Engineer: The target is ATP synthase subunit delta', mitochondrial, from Mesangiospermae, possibly a single domain of it: MKPRPPTPSSIPSKLTVNFVLPYQSEISNKEVQIPVDMVIIPATTGQMGVLPGHVATIAELKPGLLSVHEGNEVNKYFVSSGFAFIHANSFADIVAVEAVPLDRIDSSLVQKGLADFTQKLNSATTDLEKAEAQIGVDVHSALNAALTG

The starting minibinder is: MIKKLLKVFLRIILSSIAMGGVVKDPKAKPTKEFLKELFEILLEFFLSEEEREERRKEEEKRDD

In silico complex, binder last:
């Protein structure tokens, strides 16, 4: 006996985004939820734009750029991996360990990390070592692409 | 179901650790509170998905 959540009688003009991060995000300095016009997320299925009134969707995030549109501002953050829970009531939970502006990323460390994790992948013997190394390669490869392009 | 939850949880953590090595002013690792909240959110999602499917089946049957 669980009733279906009510659909709002009108669509809000803003999308409420709840960032779940280990530290206060730049977006959530007042409250847990932040109203924005749109968020573009790097879903595994492709880049996904989320507007108020978006149908209920669950998306796994791949390493890539997350864009937050508020008025005329577009703020871009790199996320390593995560999940987006989009609700029909114009509410979205973005669950990621960190959403980092690109200017805080050290490009030389990214290149070093890509080489290191590639070597780790090549020498991995267990399934866990292979998975860990592959994840490291994927993250650093996406970072390198974001910084150069 | 529980395996999938743990796989997703682990992938997120490992990706975060990998990215933390390239941040210019690195912050502390994910806190216990964050990991607990992440797990609870994921668990709630998987449970809600099961409830939604069960309710749909009951409506199709028109059972009590």
């Amino acid at each position: 006996m669980k009733p279906r959540p009510p659909t709002p009688s009108s669509i809000p003009s803003k999308l409420t985004v709840n960032f779940v991060l280990p530290y206060q995000s730049e977006i959530s300095n007042k409250e847990v939820q932040i109203p924005v016009d749109m968020v573009i997320i790097p879903a595994t299925t492709g880049q996904m734009g989320v507007l108020p009134g978006h149908v209920a969707t669950i998306a796994e995030l791949k390493p890539g750029l997350l864009s937050v549109h508020e008025g005329n501002e577009v703020n871009k953050y790199f996320v390593s991996s995560g999940f987006a829970f989009i609700h029909a009531n114009s509410f979205a939970d973005i669950v990621a360990v960190e959403a980092v502006p690109l200017d805080r990323i050290d490009s030389s460390l990214v290149q070093k990390g890509l080489a290191d994790f590639t070597q780790k992948l090549n020498s991995a013997t267990t399934d866990l070592e292979k998975a860990e190394a592959q994840i490291g390669v994927d993250v650093h490869s996406a970072l390198n692409a974001a910084l150069t392009g | 179901m529980i395996k999938k939850l743990l796989k997703v949880f682990l992938r997120i953590i490992l990706s975060s650790i990998a990215m933390g090595g390239v941040v210019k002013d690195p912050k502390a690792k994910p806190t216990k509170e964050f990991l607990k909240e992440l797990f609870e959110i994921l668990l709630e999602f998987f449970l809600s998905e099961e409830e939604r499917e069960e309710r749909r089946k009951e409506e199709e049957k028109r059972d009590d």

Analyst: Every structure and every verdict on binding here is computed, and none is measured.

Engineer: The first round puts S15Q+K24D+K27R into the binder. How does it fare?

Analyst: It comes out behind in the prediction. Position 15 is in the binder's first helix, and 24 and 27 are in the following loop. Neither design has a reliable placement on the target, so contacts cannot explain the drop. The starting design remains the reference, the best so far.

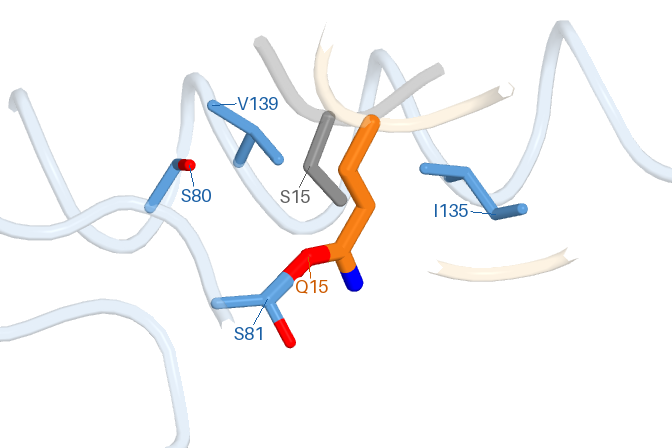
Binder mutation S15Q near target S80, S81, I135 and V139, with the old side chain gray, the new one orange and target residues blue. Here and below, any dashes link polar atoms that lie close in one sampled model; the text goes by what most predictions agree on, which may be fewer bonds.

Engineer: What about D25E+R55S?

Analyst: The pair is predicted to be tolerated, with no real gain. The longer acid at binder loop position 25 forms a salt bridge with target R104, while S55, in the second helix, makes no lasting contact. The reference has no dependable pose for comparison, and it stays.

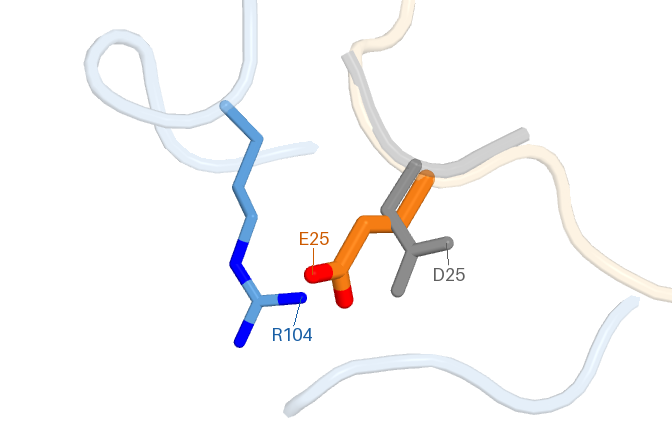
Binder mutation D25E with target R104.

Engineer: And S15R+A18L+A28S?

Analyst: This comes out ahead in the prediction and becomes the reference. Where the pose was uncertain, binder R15 now lies against target P63, S80 and V139 and hydrogen bonds to S81. Binder L18, a helical turn away, meets target F117, V139 and H140, and binder S28 in the loop hydrogen bonds to target E98.

Arginine offers a long greasy stem with a polar tip, and leucine reaches nonpolar surface that alanine may be too short for. Together they plausibly anchor the first helix, though the credit belongs to all three mutations jointly.

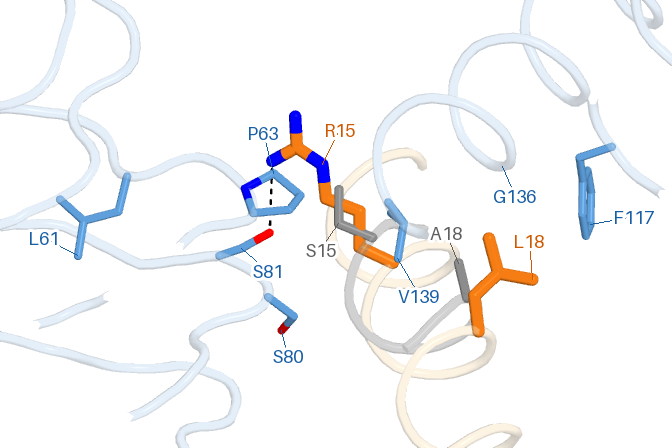
Binder mutations S15R+A18L with target P63, S80, S81, F117 and V139.

Engineer: What happens with S16A+L38I+F45E?

Analyst: The combination is predicted to be damaging, and the pose becomes uncertain. In the reference, binder S16 hydrogen bonds to target E98. On the second helix, binder L38 touches target Y23, and binder F45 covers target I58, A59, E60 and F83. Alanine lacks the hydroxyl, and glutamate would put a charge on a mostly nonpolar patch beside another acid. Either could contribute, as could isoleucine's different shape.

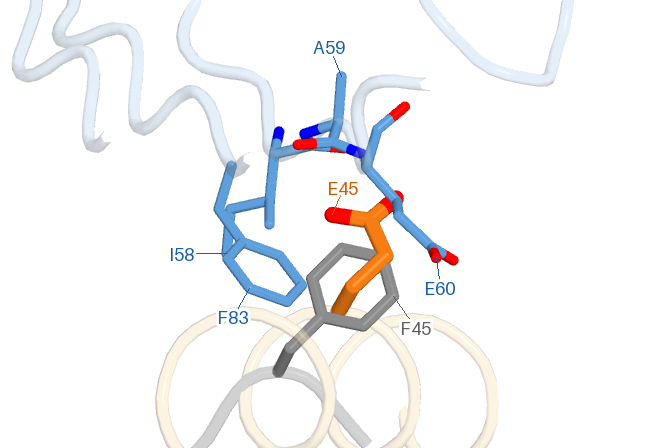
Binder mutation F45E, with the variant laid onto the earlier design's pose, beside target I58, A59, E60 and F83.

Engineer: How does I12E+F45K do?

Analyst: It falls far behind in the prediction, again without a reliable pose. Binder I12, on the first helix, rests on target S81, F83 and V97, so both mutations replace hydrophobic residues around target F83 with charges. Both designs with a charge at 45 lose, whatever its sign, which suggests a need for nonpolar bulk, although neither tests that position alone.

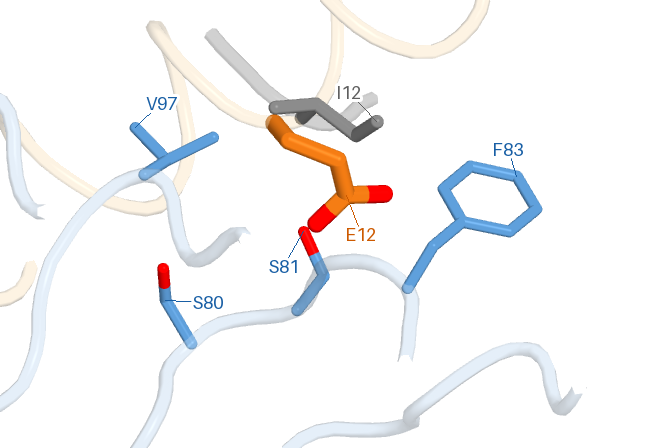
Binder mutation I12E with target S80, S81, F83 and V97.

Engineer: Next is R15N+S16Y+T31L.

Analyst: That is predicted to be severely damaging, and the binder has no clear placement. Asparagine is probably too short to reproduce binder R15's packing and its hydrogen bond to target S81. Tyrosine may crowd the spot where binder S16 bonds to target E98. Binder T31, in the loop, has no steady contact to lose, so suspicion falls mainly on the helix mutations.

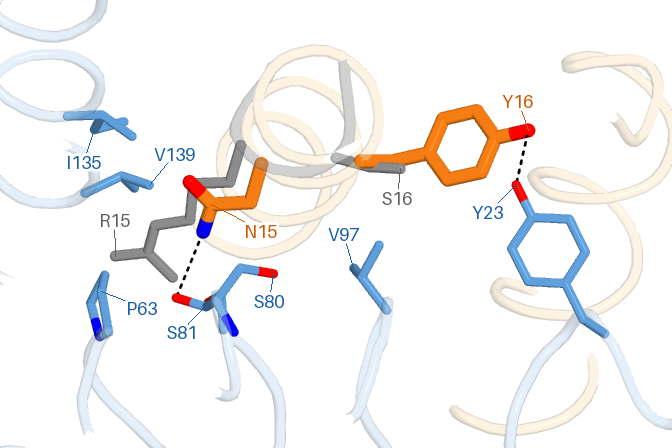
Binder mutations R15N+S16Y with target Y23, P63, S80, S81, V97 and V139.

Engineer: What does L14I+T31L+E37I give?

Analyst: The prediction is essentially level, so the reference holds. Binder position 14 touches target I135 with either side chain, and 31 stays off the interface. Binder I37 settles against target P22, where glutamate only grazed P22 and Y23. Elsewhere, binder K29 gains a salt bridge with target E98 while binder M19 loses target V100. T31L being tolerated here fits the idea that the previous loss came from positions 15 or 16.

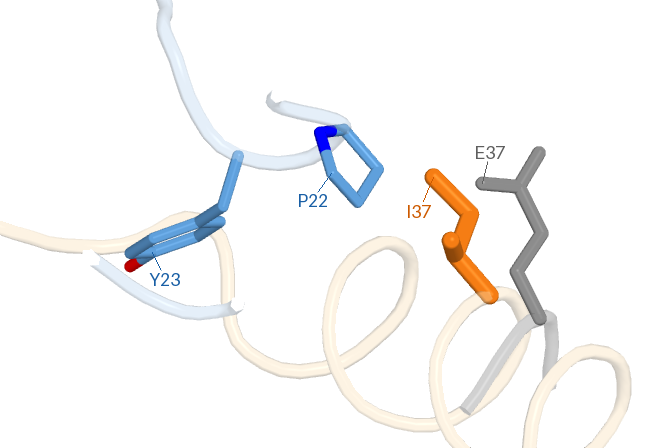
Binder mutation E37I with target P22 and Y23.

Engineer: And M19L+V23A?

Analyst: They are predicted to be tolerated, but are not kept. Binder M19, late in the first helix, sits on target F78, S80, E98 and V100. Leucine retains these and adds V79 and L143. In the loop, binder A23 brushes the target about as lightly as valine does, and binder D25 loses its backbone hydrogen bond to target R104. Gains and losses may cancel, or both may be minor.

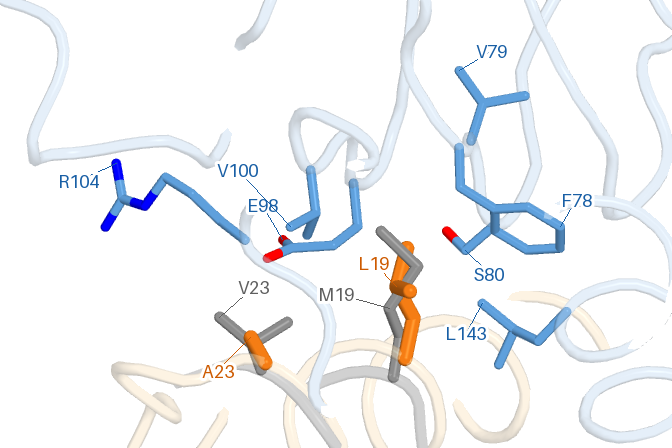
Binder mutations M19L+V23A with target F78, V79, S80, E98, V100, R104 and L143.

Engineer: Does L43V alone change anything?

Analyst: It is neutral in the prediction and is not adopted. Neither side chain at this second-helix position makes steady contact with the target. Binder F34 picks up target P22, with no evident benefit.

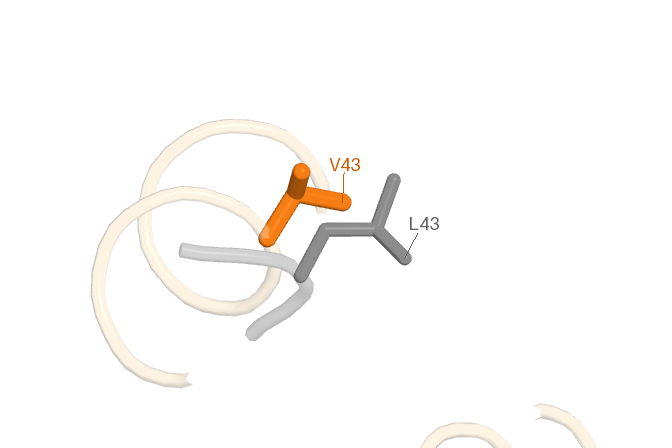
Binder mutation L43V, with no target residue close enough to be drawn.

Engineer: How about L14M+L38F?

Analyst: This ends about even in the prediction, leaving the reference in place. Binder M14 keeps target I135 and adds E132. The larger binder F38 trades target Y23 for P22, V95, A96 and V97. Binder F34, L42 and F45 also gain contacts, but binder I12 and I41 lose target F83, and F45 loses target I58. The ring seems to rearrange the packing without improving it overall.

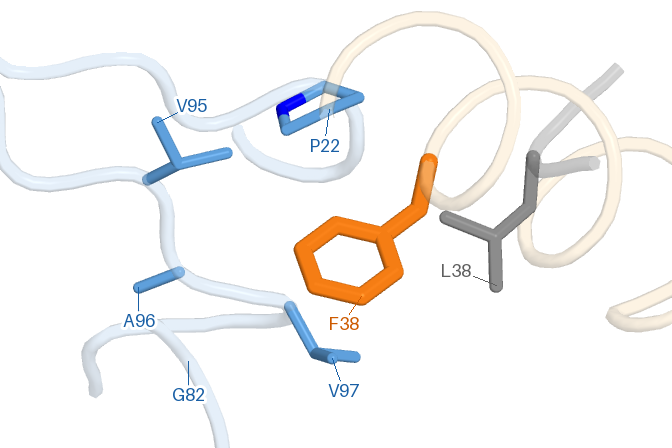
Binder mutation L38F, with the old binder laid onto the new pose, beside target P22, V95, A96 and V97.

Engineer: What comes of F34M+L43V?

Analyst: The pair is predicted to be advantageous and becomes the reference. Binder F34, early in the second helix, lay on target Y23 and V97. Methionine instead follows the target loop along P22, Y23 and S25. Binder L38 now reaches target V97, binder P30 meets target Y23, and binder L18 adds target I135.

Binder V43 remains out of contact, and L43V alone was neutral, so F34M is the likely driver. A flexible side chain may fit this loop better than a rigid ring.

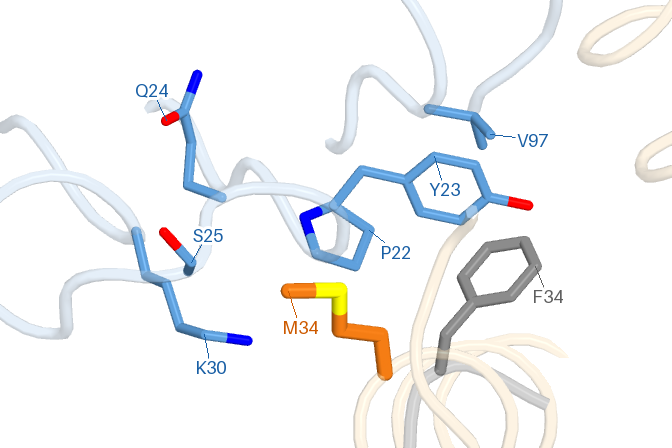
Binder mutation F34M with target P22, Y23, S25 and V97.

Engineer: And S48A on top of that?

Analyst: It comes out ahead in the prediction and is carried forward. Serine and alanine at this second-helix position both touch target I58, so no new contact explains the gain. Alanine favors helices and spares a nonpolar neighbor a hydroxyl, and either effect could help.

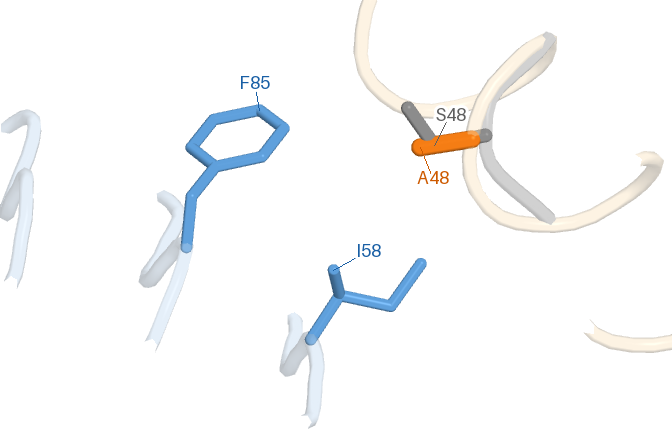
Binder mutation S48A with target I58 and F85.

Engineer: Where does M19L+G20A+T31F land?

Analyst: Far behind the reference in the prediction. Binder L19 keeps methionine's partners and adds target L143, A20 just grazes target E98 where glycine had no steady contact, and F31 stays off the target. Binder V23 gains target V100 and binder K29 gains target Y23, but binder P30 and L35 lose that tyrosine, and binder M34 loses target S25.

Since M19L was tolerated earlier alongside V23A, G20A or T31F may be disturbing the connection between the binder's helices. This round cannot separate them.

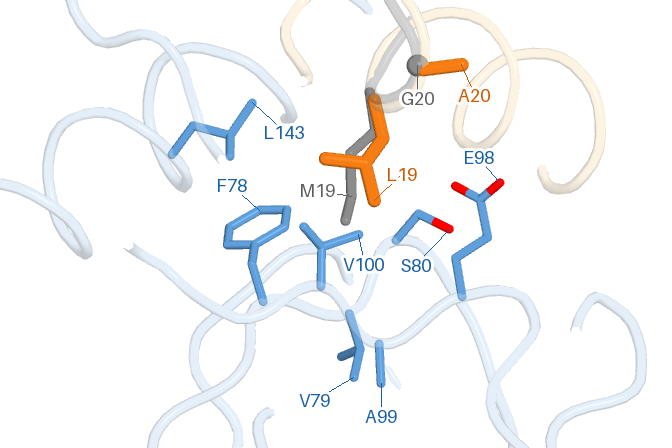
Binder mutations M19L+G20A with target F78, S80, E98, V100 and L143.

Engineer: What about M1S+F46Y?

Analyst: This is predicted to be advantageous, and it becomes the reference. Neither the binder's first residue nor position 46 in its second helix contacts the target steadily, before or after, and binder A48 and E49 even lose target I58. The contacts do not explain the gain. More polar side chains may suit the binder's exposed surface, but that is conjecture.

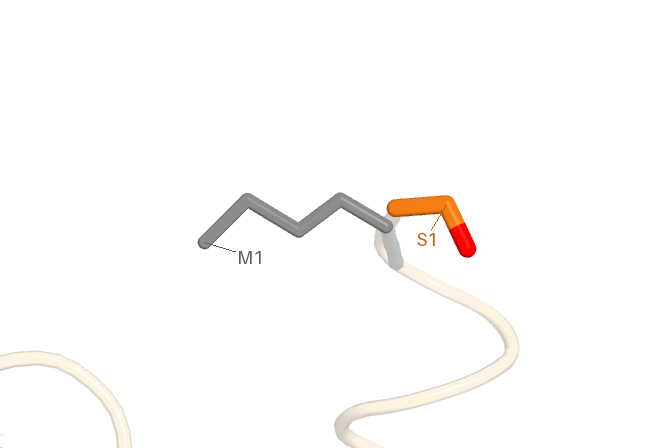
Binder mutation M1S, with no target residue close enough to be drawn.

Engineer: How does D25S+E37K fare?

Analyst: It comes out behind in the prediction. In the reference, binder D25 makes a backbone hydrogen bond to target R104, and binder E37 forms a salt bridge with target K30. Serine loses the first, and lysine loses the second, only skimming target N29. Binder E49 regains target I58, but the design still loses.

Removing acids near basic target residues is a plausible cost. E37I was tolerated on an earlier reference, so the trouble may be the added positive charge or the change at 25 more than the missing salt bridge.

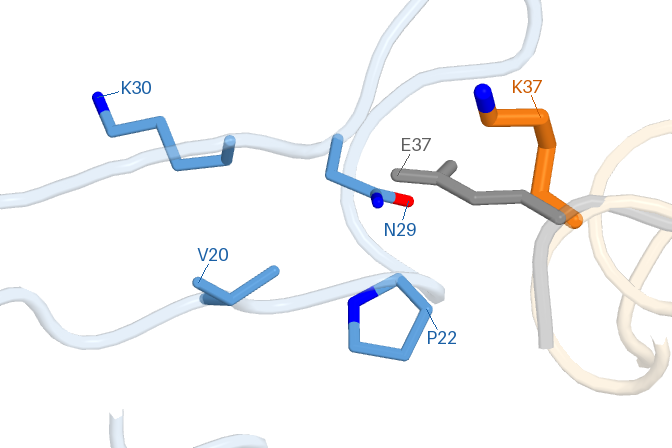
Binder mutation E37K with target V20, P22, N29 and K30.

Engineer: And M19L by itself?

Analyst: It is predicted to be tolerated, with no advantage, so methionine stays. Leucine keeps target F78, S80, E98 and V100 and adds L143, while binder R52 gains a hydrogen bond to target T57. Either hydrophobic side chain appears to suit this site, which further implicates G20A or T31F in the earlier large loss.

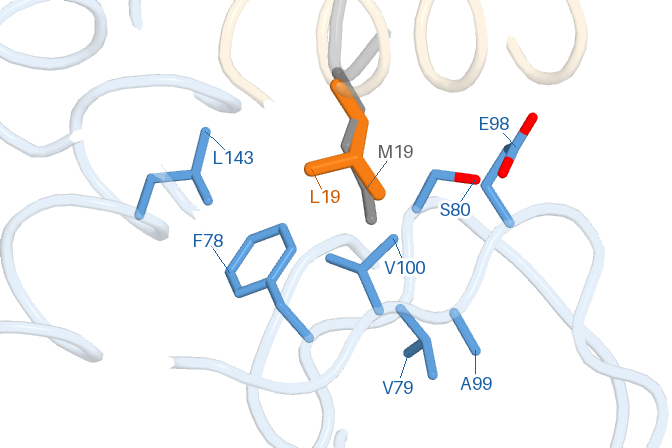
Binder mutation M19L with target F78, S80, E98, V100 and L143.

Engineer: Which design is best overall?

Analyst: The one carrying M1S+S15R+A18L+A28S+F34M+L43V+F46Y+S48A. It comes out far ahead of the start in the prediction, with a confidently modelled interface: SIKKLLKVFLRIILRSILMGGVVKDPKSKPTKEMLKELFEILVEFYLAEEEREERRKEEEKRDD

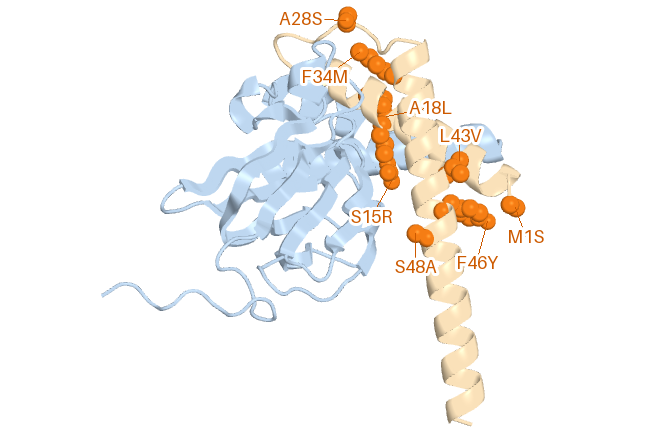
The whole final complex, with the target pale blue, the binder pale orange and side chains that differ from the start as orange spheres.

Engineer: What does this target want from a binder?

Analyst: The predictions favor two helices with largely hydrophobic contact faces. On the first, they favor binder I12 against target F83 and V97, a long R15 bonding to target S81, L18 against target F117 and V139, and methionine or leucine at 19 over target F78 and V100. Binder R11 adds a salt bridge with target E60.

In the connecting stretch, binder V22, K24 and D25 make backbone hydrogen bonds along target D103 to D106. On the second helix, the predictions favor flexible M34 against target P22 and Y23, nonpolar L38, I41, L42 and F45 across target V97, V95, F83 and I58, and alanine over serine at 48. Binder E37 pairs with target K30.

They disfavor designs that put charges at binder 12 or 45, shorten R15 while enlarging S16, combine G20A with T31F, or remove the acid at 25 while making 37 basic. Those warnings come from grouped mutations, so the blame on any one position is an inference. Extra contacts alone often bring no predicted gain, especially when existing packing is lost in exchange.